# An antibody Fv against a Fic family protein

The target was a Fic family protein from Gammaproteobacteria, possibly a single domain of it.

Target sequence: MLKAKFWRRIDQTQLTKKQAKVLNRMLDGDFEQGINSSQYQKVAEVSRPTATRHLAHLVELGCLKSTGAGGRSTRYILNYI

Starting Fv, with heavy (HC) and light (LC) chains each numbered sequentially: VH: QVQLVQSGAEVKKPGSSVKVSCKASGGDLSIYPISWVRQAPGQGLEWMGWIFLILDKENYAQKFQGRVIITADESSNTAYMELNSLKSEDTAVYYCAKGATIKVGGRYTNTYGLFDIWGQGTMVTVSS VL: DIVLTQTPLSLPVSLGDQASISCRSSQSLLDSNGNTWLHWYLQKPGQSPKLLIYKVSNRFSGVPDRFSGSGSGTDFTLKISRVEAEDLGVYFCSQSLNNPQVTFGAGTKLELK

Structure prediction before any mutation:
């Protein structure tokens, strides 16, 4: 399954527990169309600024990539490469 | 794209403290390790410590343990270095520097001691 | 602390010369995963240091290919195949092994004869 392959590629020691929680939800099939900052807030139980920072960090580390659609509700999908 | 801009030069008396700021633009400093490195006039480079705000971690050079405090403020996108009990040998240019994110063994990794972007430096002069 | 010893401390050159700078570490910079955490910076007069080479031999973005790094374990070399005026300044090696207590070499000043 892709979940184990994903975690072999990502250094989990550089993630917060909340970031890992959200990634595991996505790897289990949640948010197939991508997650936005509002959905991240709800799952991780963090403030909006924290959700934005967590998502930016996950993109920086190659865990997620943006859909490139732009706008206020930018969505992020798992990056399997 | 990330830029680091530091506060201006300072002149201090022995025994006092200095707090130097490092404001980031073009990126959120909280998602990178931020280090402080100093250079006495005509001398080499000396690492002082780092902060990695998103993980709520910091690490200090053993030489400065107990005298240096490194902090960051997410709302202003600014890191700070405070050096206490100043002595004349603390006269130096103080730099902030960003830890690079590089691919290691197929994994993107925040690094704590590889500095891809540096501030312009802040001269701190300690004299009576 | 891991001590880095650079030689020479001053390296006079003519433009167009090849230059070679040595950095020796007091202990191996190889980690358990096979990565070696030795880096090179250039500080031009009046400027902040700039990253040239990381992890022994990887040129940082925008660094000309006349710069090359090599070495392993405790012995490392930076080479400049054809020195240009913009290459003048002080070169520092640096190590960031493990959860690092980062250290720098004392520097090598590359200057005109």
């Amino acid at each position: 399954m892709l979940k184990a392959k994903f975690w072999r590629r990502i250094d989990q020691t550089q993630l917060t527990k909340k970031q890992a929680k959200v990634l595991n939800r996505m790897l289990d099939g949640d948010f197939e169309q991508g997650i936005n900052s509002s959905q991240y807030q709800k799952v991780a139980e963090v403030s909006r600024p924290t959700a934005t920072r967590h998502l930016a960090h996950l993109v920086e580390l190659g865990c997620l990539k943006s859909t490139g659609a732009g706008g206020r509700s930018t969505r992020y999908i798992l990056n399997y490469i | 794209q990330v830029q680091l801009v530091q506060s201006g030069a300072e002149v201090k008396k022995p025994g006092s403290s200095v707090k130097v700021s490092c404001k980031a633009s073009g990126g959120d400093l909280s998602i990178y390790p931020i280090s402080w490195v100093r250079q006495a006039p005509g001398q080499g480079l000396e690492w002082m410590g780092w902060i990695f705000l998103i993980l709520d971690k910091e690490n200090y050079a053993q030489k400065f343990q107990g005298r240096v405090i490194i902090t960051a403020d997410e709302s202003s996108n600014t890191a700070y270095m405070e050096l206490n009990s100043l002595k004349s040998e603390d006269t130096a240019v103080y730099y902030c520097a960003k830890g690079a994110t590089i691919k290691v063994g197929g994994r993107y990794t925040n690094t704590y001691g590889l500095f891809d972007i540096w501030g312009q430096g802040t001269m701190v002069t300690v004299s009576s | 602390d891991i001590v880095l010893t650079q030689t020479p401390l001053s390296l006079p050159v003519s433009l167009g010369d090849q230059a070679s700078i040595s950095c020796r570490s007091s202990q191996s910079l190889l980690d358990s995963n096979g990565n070696t955490w030795l880096h090179w910076y250039l500080q031009k007069p009046g400027q902040s240091p700039k990253l040239l080479i990381y992890k022994v031999s990887n040129r940082f973005s925008g660094v000309p290919d006349r710069f090359s790094g090599s070495g392993s374990g405790t012995d490392f070399t930076l080479k400049i195949s054809r020195v240009e005026a913009e290459d003048l300044g002080v070169y520092f090696c640096s190590q960031s092994l493990n959860n690092p207590q980062v250290t720098f070499g004392a520097g090598t000043k590359l200057e005109l004869k």

All structures and changes in binding described here were computed, and none was measured.

## The loops around target Q14

The first mutant was HC Y112W, in CDR-H3, where the tyrosine only grazed target Q14. Against the starting design, which served as the baseline, it was predicted to be strongly deleterious. The complex could no longer be modelled reliably. So faint a contact does not explain the loss, though the larger indole may have disturbed the loop.

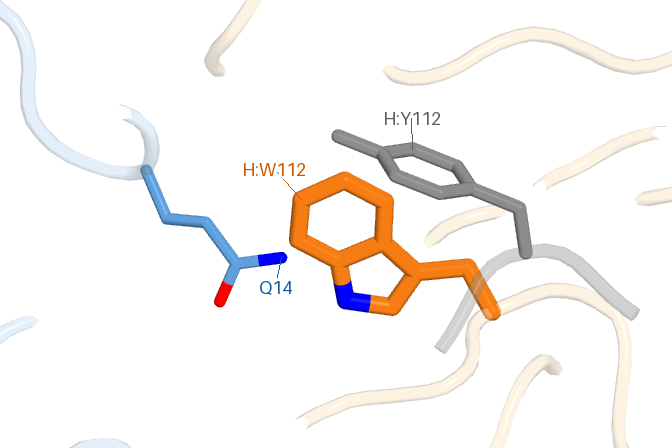
HC Y112W overlaid on the baseline pose near target Q14, with the old side chain gray, the new one orange and target residues blue. Only one of the repeated predictions is pictured each time, with dashes for its possible hydrogen bonds; the discussion ignores those that don't recur across predictions.

HC L55Q replaced a CDR-H2 leucine that lay against target Q14 and L15. The prediction was that this would be harmful, and the binding geometry became uncertain. Glutamine is similar in size but polar, which suggests that this target loop suited a nonpolar partner.

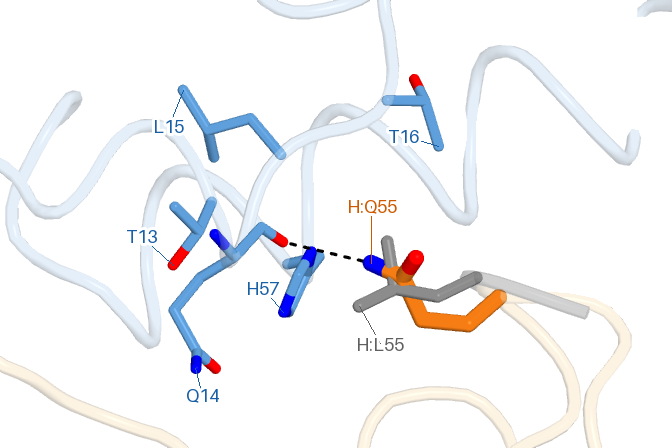
HC L55Q beside target T13, Q14, L15, T16 and H57.

HC L55Y/N110D changed the same leucine together with a CDR-H3 asparagine that hydrogen-bonded to target H57 and, through its backbone, to target Q14. The pair was predicted to be very harmful, and no dependable arrangement emerged. Tyrosine may have been too bulky, or aspartate may have been repelled by target E60, but the two effects could not be separated.

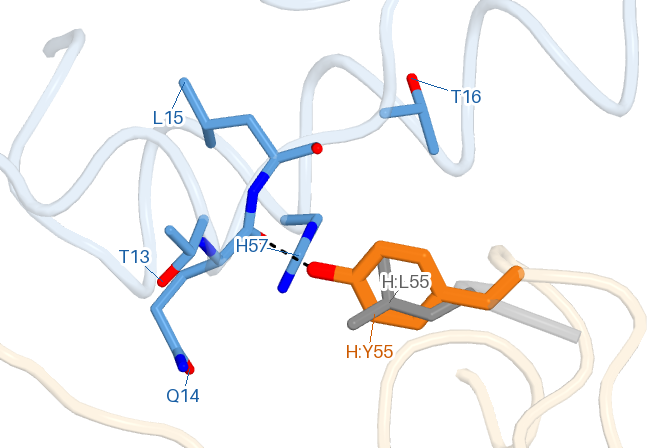
HC L55Y beside target T13, Q14, L15, T16 and H57.

## The helix bearing target H57, E60 and L61

In CDR-H1, HC I31 rested on target A56, H57 and E60, along one face of a helix. Mutating it to tyrosine, HC I31Y, was predicted to be severely deleterious. The mutant could not be placed with confidence, perhaps because a long aromatic side chain did not fit where the compact isoleucine had.

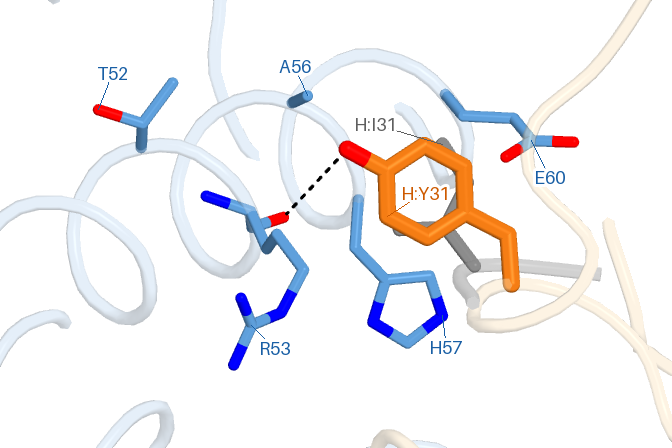
HC I31Y with target T52, R53, A56, H57 and E60.

HC T109Y enlarged a CDR-H3 residue that made only glancing contact with target Q14 and L61. This was predicted to be harmful and left the orientation of the Fv unresolved. Light contact need not mean spare room, and the ring may have crowded its surroundings.

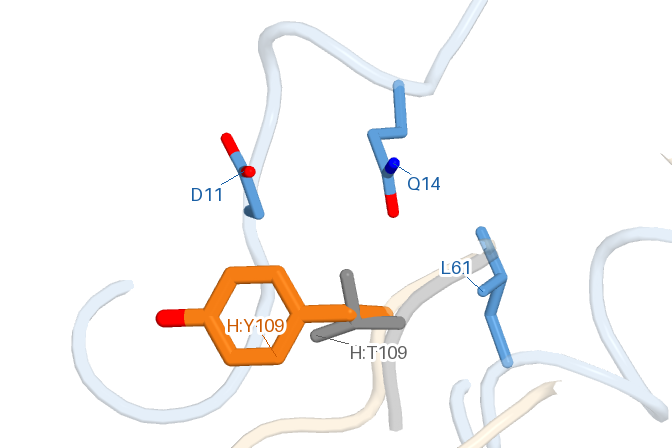
HC T109Y with target D11, Q14 and L61.

HC T101P replaced a CDR-H3 threonine that both pressed against target E60 and hydrogen-bonded to it. A strongly deleterious effect was predicted, with no trustworthy model of the complex. Proline cannot donate a hydrogen bond to a carboxylate and also restricts the backbone, and either property could have mattered.

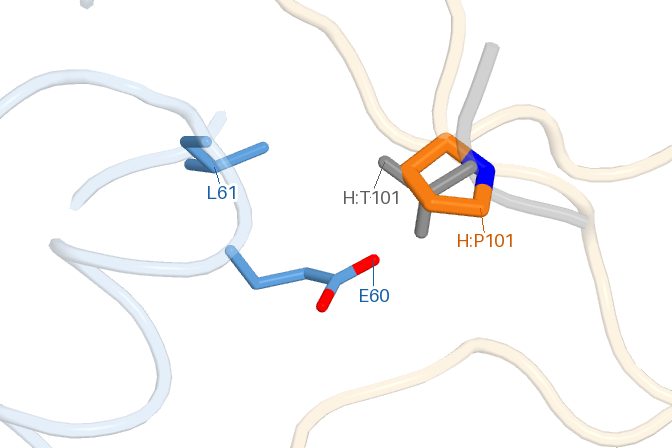
HC T101P near target E60 and L61.

HC N110I put a branched hydrocarbon in place of the asparagine that bonded to target H57 and Q14. It was predicted to be beneficial and became the baseline. The bond to H57 disappeared, but the backbone bond to Q14 survived, and isoleucine settled against target E60 and L61. Nearby, HC Y108 gained contact with target G62, while HC R107 lost contact with target D11. Covering L61 and the aliphatic part of E60 was probably worth more than the lost polar interaction.

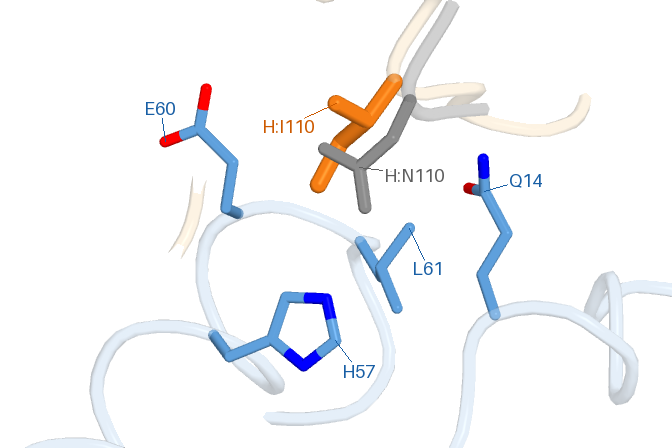
HC N110I among target Q14, H57, E60 and L61.

## CDR-H1, CDR-H2 and their CDR-H3 neighbours

The next mutant was HC S30K/Y32N/I54F/L55E. In the baseline, S30 brushed target R53, Y32 leaned on and hydrogen-bonded to target E60, I54 covered target H54 and H57, and L55 met target Q14. The combination was predicted to be highly deleterious and gave no well-defined complex. A polar residue at HC 55 had already fared poorly, but any of the other mutations might have contributed.

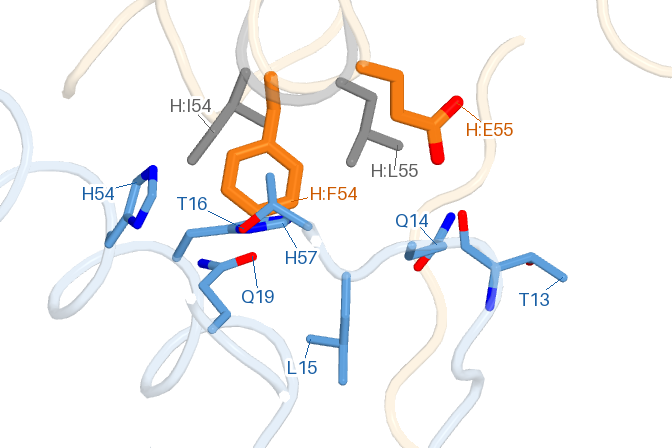
HC I54F/L55E overlaid on the baseline pose, with target T13 to T16, Q19, H54 and H57.

HC Y32R/I110Y exchanged the tyrosine bonded to target E60 and the isoleucine lying against target E60 and L61. Together they were predicted to be very harmful, and the binding mode was indeterminate. Arginine could in principle pair with E60, but losing the ring at HC 32 or adding bulk at HC 110 may have outweighed any attraction.

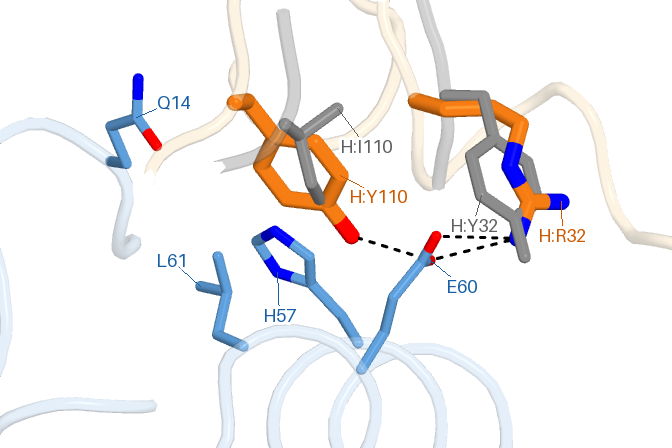
HC Y32R/I110Y around target Q14, H57, E60 and L61.

HC D56E lengthened a CDR-H2 side chain that had no persistent contact with the target. The mutation was predicted to be neutral, and the baseline was kept. Glutamate also stayed clear of the target and preserved the charge, which probably explains the tolerance.

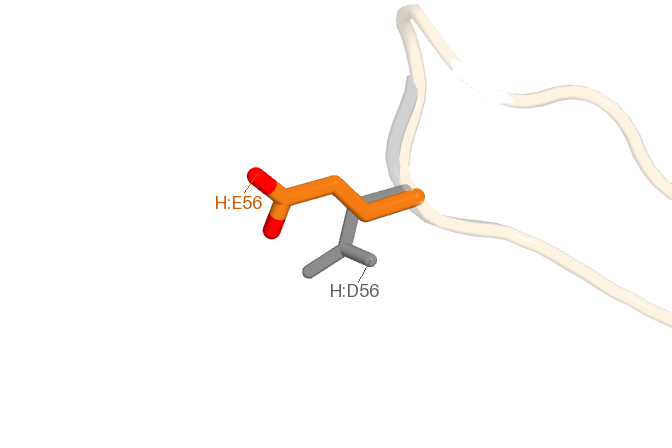
HC D56E, with no target residue near enough to be drawn.

## The edges of the site

HC Y32R/L55G/R107L/Y108L revisited the partners of target E60 and Q14 and altered two CDR-H3 residues. HC R107 had touched target R9 and hydrogen-bonded to the backbone of target R8, while HC Y108 covered target L61 and G62. The mutant was predicted to be strongly deleterious. HC R32 did form a salt bridge with E60, but HC T101 lost its packing there and HC G55 merely skimmed target T16. HC L107 met target R9 and D11, and HC L108 retained only L61. The salt bridge apparently could not offset the combined losses.

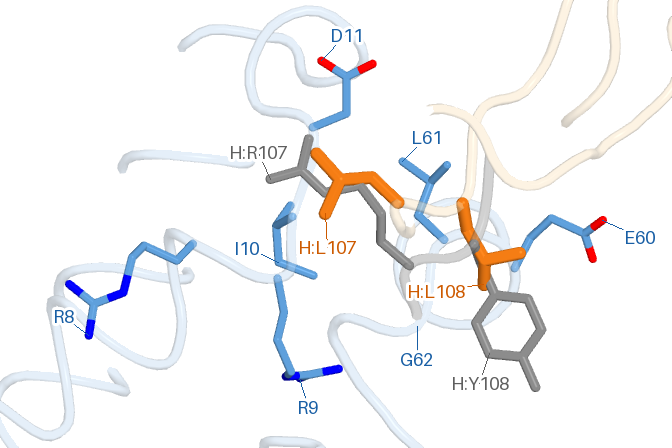
HC R107L/Y108L with target R8 to D11 and E60 to G62.

HC F52Y/R107K added a hydroxyl to a CDR-H2 phenylalanine that just reached target H57, and replaced the arginine beside target R8 and R9. The pair was predicted to be highly beneficial and was carried forward. HC Y52 hydrogen-bonded to target Q14 and H57, while HC K107 kept the contact with R9 but lost the bond to R8. The backbone of framework residue HC E74 also gained a hydrogen bond to target R53. A hydroxyl bridging the target's loop and helix is a plausible source of the gain, although neither mutation was tested alone.

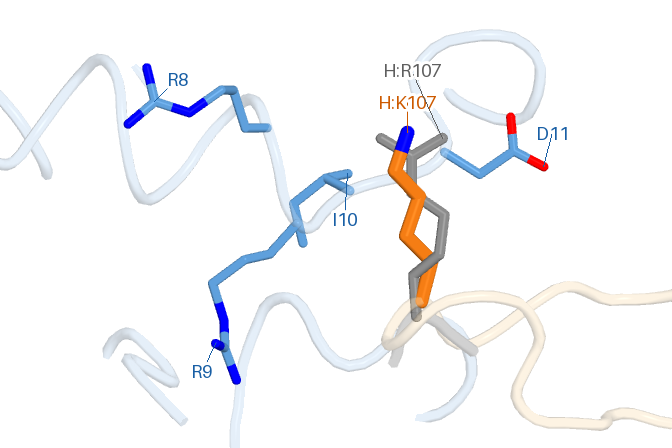
HC R107K beside target R8, R9, I10 and D11.

HC L53P/D56E/Y108V was combined with LC Q101H in CDR-L3. Of the original residues, only HC Y108 touched the target consistently, at L61 and G62. This set was predicted to be helpful, and all of it entered the baseline. Valine kept only the L61 contact, and the other new residues remained off the interface. Packing appeared between HC I31 and target E60, HC Y52 and target Q14, and HC I54 and target R53, while the backbone bond from HC E74 vanished. The loops may have seated better, but no single mutation could be credited.

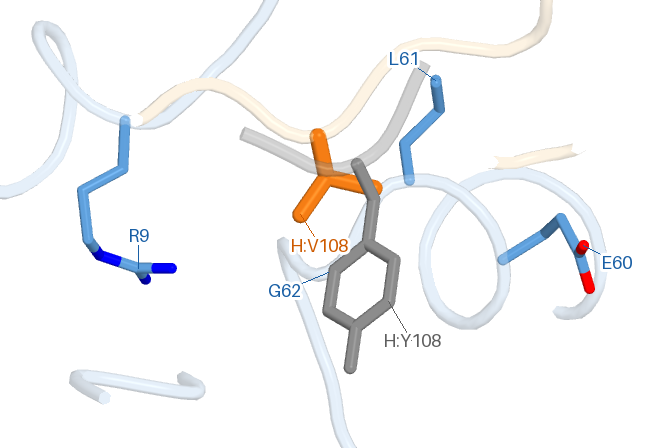
HC Y108V with target R9, E60, L61 and G62.

## The helix from target R53 to L61

HC S30K, now on its own, replaced the serine that lightly touched target R53. It was predicted to be harmless but no improvement, so it was not retained. Lysine lay against R53, bringing like charges together. HC I31 also gained contact with R53, and HC E74 lost it. Added packing and repulsion may have roughly cancelled.

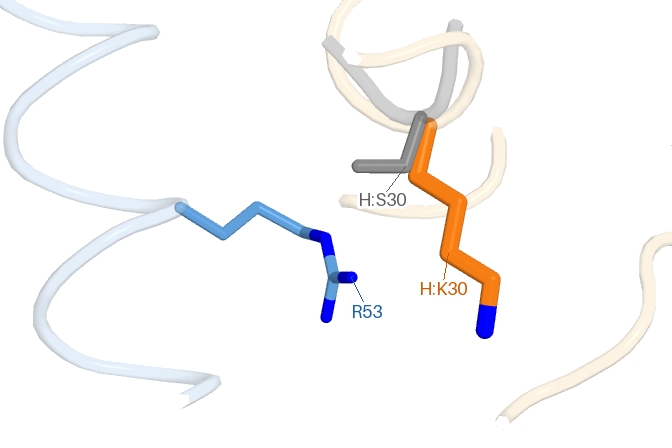
HC S30K beside target R53.

HC I31V/Y32L/I110L/Y112F altered the isoleucine on target A56, H57 and E60, the tyrosine bonded to E60, the isoleucine on E60 and L61, and the tyrosine grazing target Q14. Although mostly conservative, the set was predicted to be severely harmful. HC L110 and F112 kept their predecessors' contacts, but HC V31 now met only R53 and H57, and HC L32 touched E60 without a hydrogen bond. HC Y52 lost its hold on Q14, and a salt bridge between HC D28 and R53 broke. Small changes in shape seem to have added up to a loosened interface.

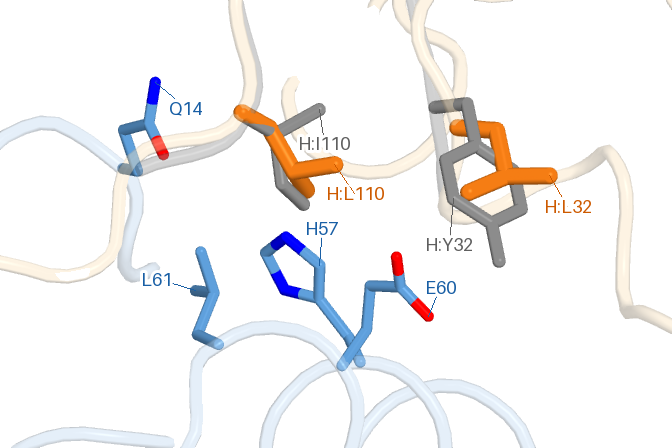
HC Y32L/I110L around target Q14, H57, E60 and L61.

## The resulting interface

The best design carried HC F52Y/L53P/D56E/R107K/Y108V/N110I and LC Q101H. Its interface was modelled with confidence, and it was predicted to bind far better than the starting Fv.

Final sequence: VH: QVQLVQSGAEVKKPGSSVKVSCKASGGDLSIYPISWVRQAPGQGLEWMGWIYPILEKENYAQKFQGRVIITADESSNTAYMELNSLKSEDTAVYYCAKGATIKVGGKVTITYGLFDIWGQGTMVTVSS VL: DIVLTQTPLSLPVSLGDQASISCRSSQSLLDSNGNTWLHWYLQKPGQSPKLLIYKVSNRFSGVPDRFSGSGSGTDFTLKISRVEAEDLGVYFCSQSLNNPHVTFGAGTKLELK

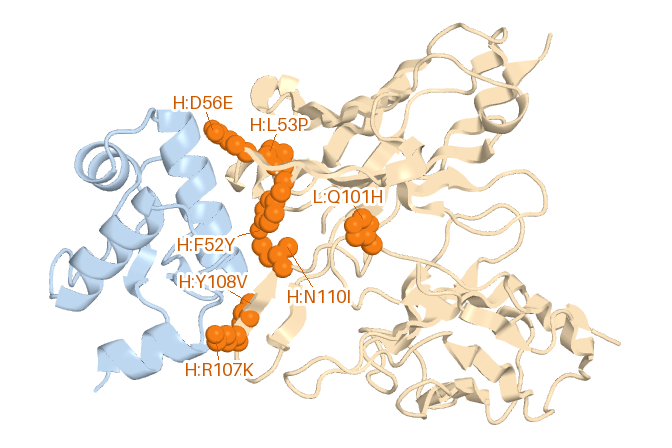
The final complex, with the target pale blue, the binder pale orange and side chains that differ from the start as orange spheres.

The predictions favored a binder whose heavy chain spanned the target helix from R53 to L61 and the loop around Q14. Compact nonpolar side chains suited the packing positions: isoleucine at HC 31, 54 and 110 on the helix, valine at HC 108 on L61, and leucine at HC 55 on Q14. Of the adopted mutations, only HC N110I was shown to help by itself.

Polar groups complemented this core. HC Y32 and T101 hydrogen-bonded to target E60, HC Y52 linked target Q14 and H57, and HC T109 bonded to target D11 and Q14. At the margins, HC D28 paired with target R53, and HC K107 lay along target R8 and R9.

The predictions disfavored larger aromatics at HC 31, 109 and 112, proline at HC 101 and glutamine at HC 55. Every mutant that replaced HC Y32 or L55 fared worse, although Y32 was never changed alone. Lysine at HC 30 and glutamate at HC 56 were tolerated but offered no predicted gain on their own.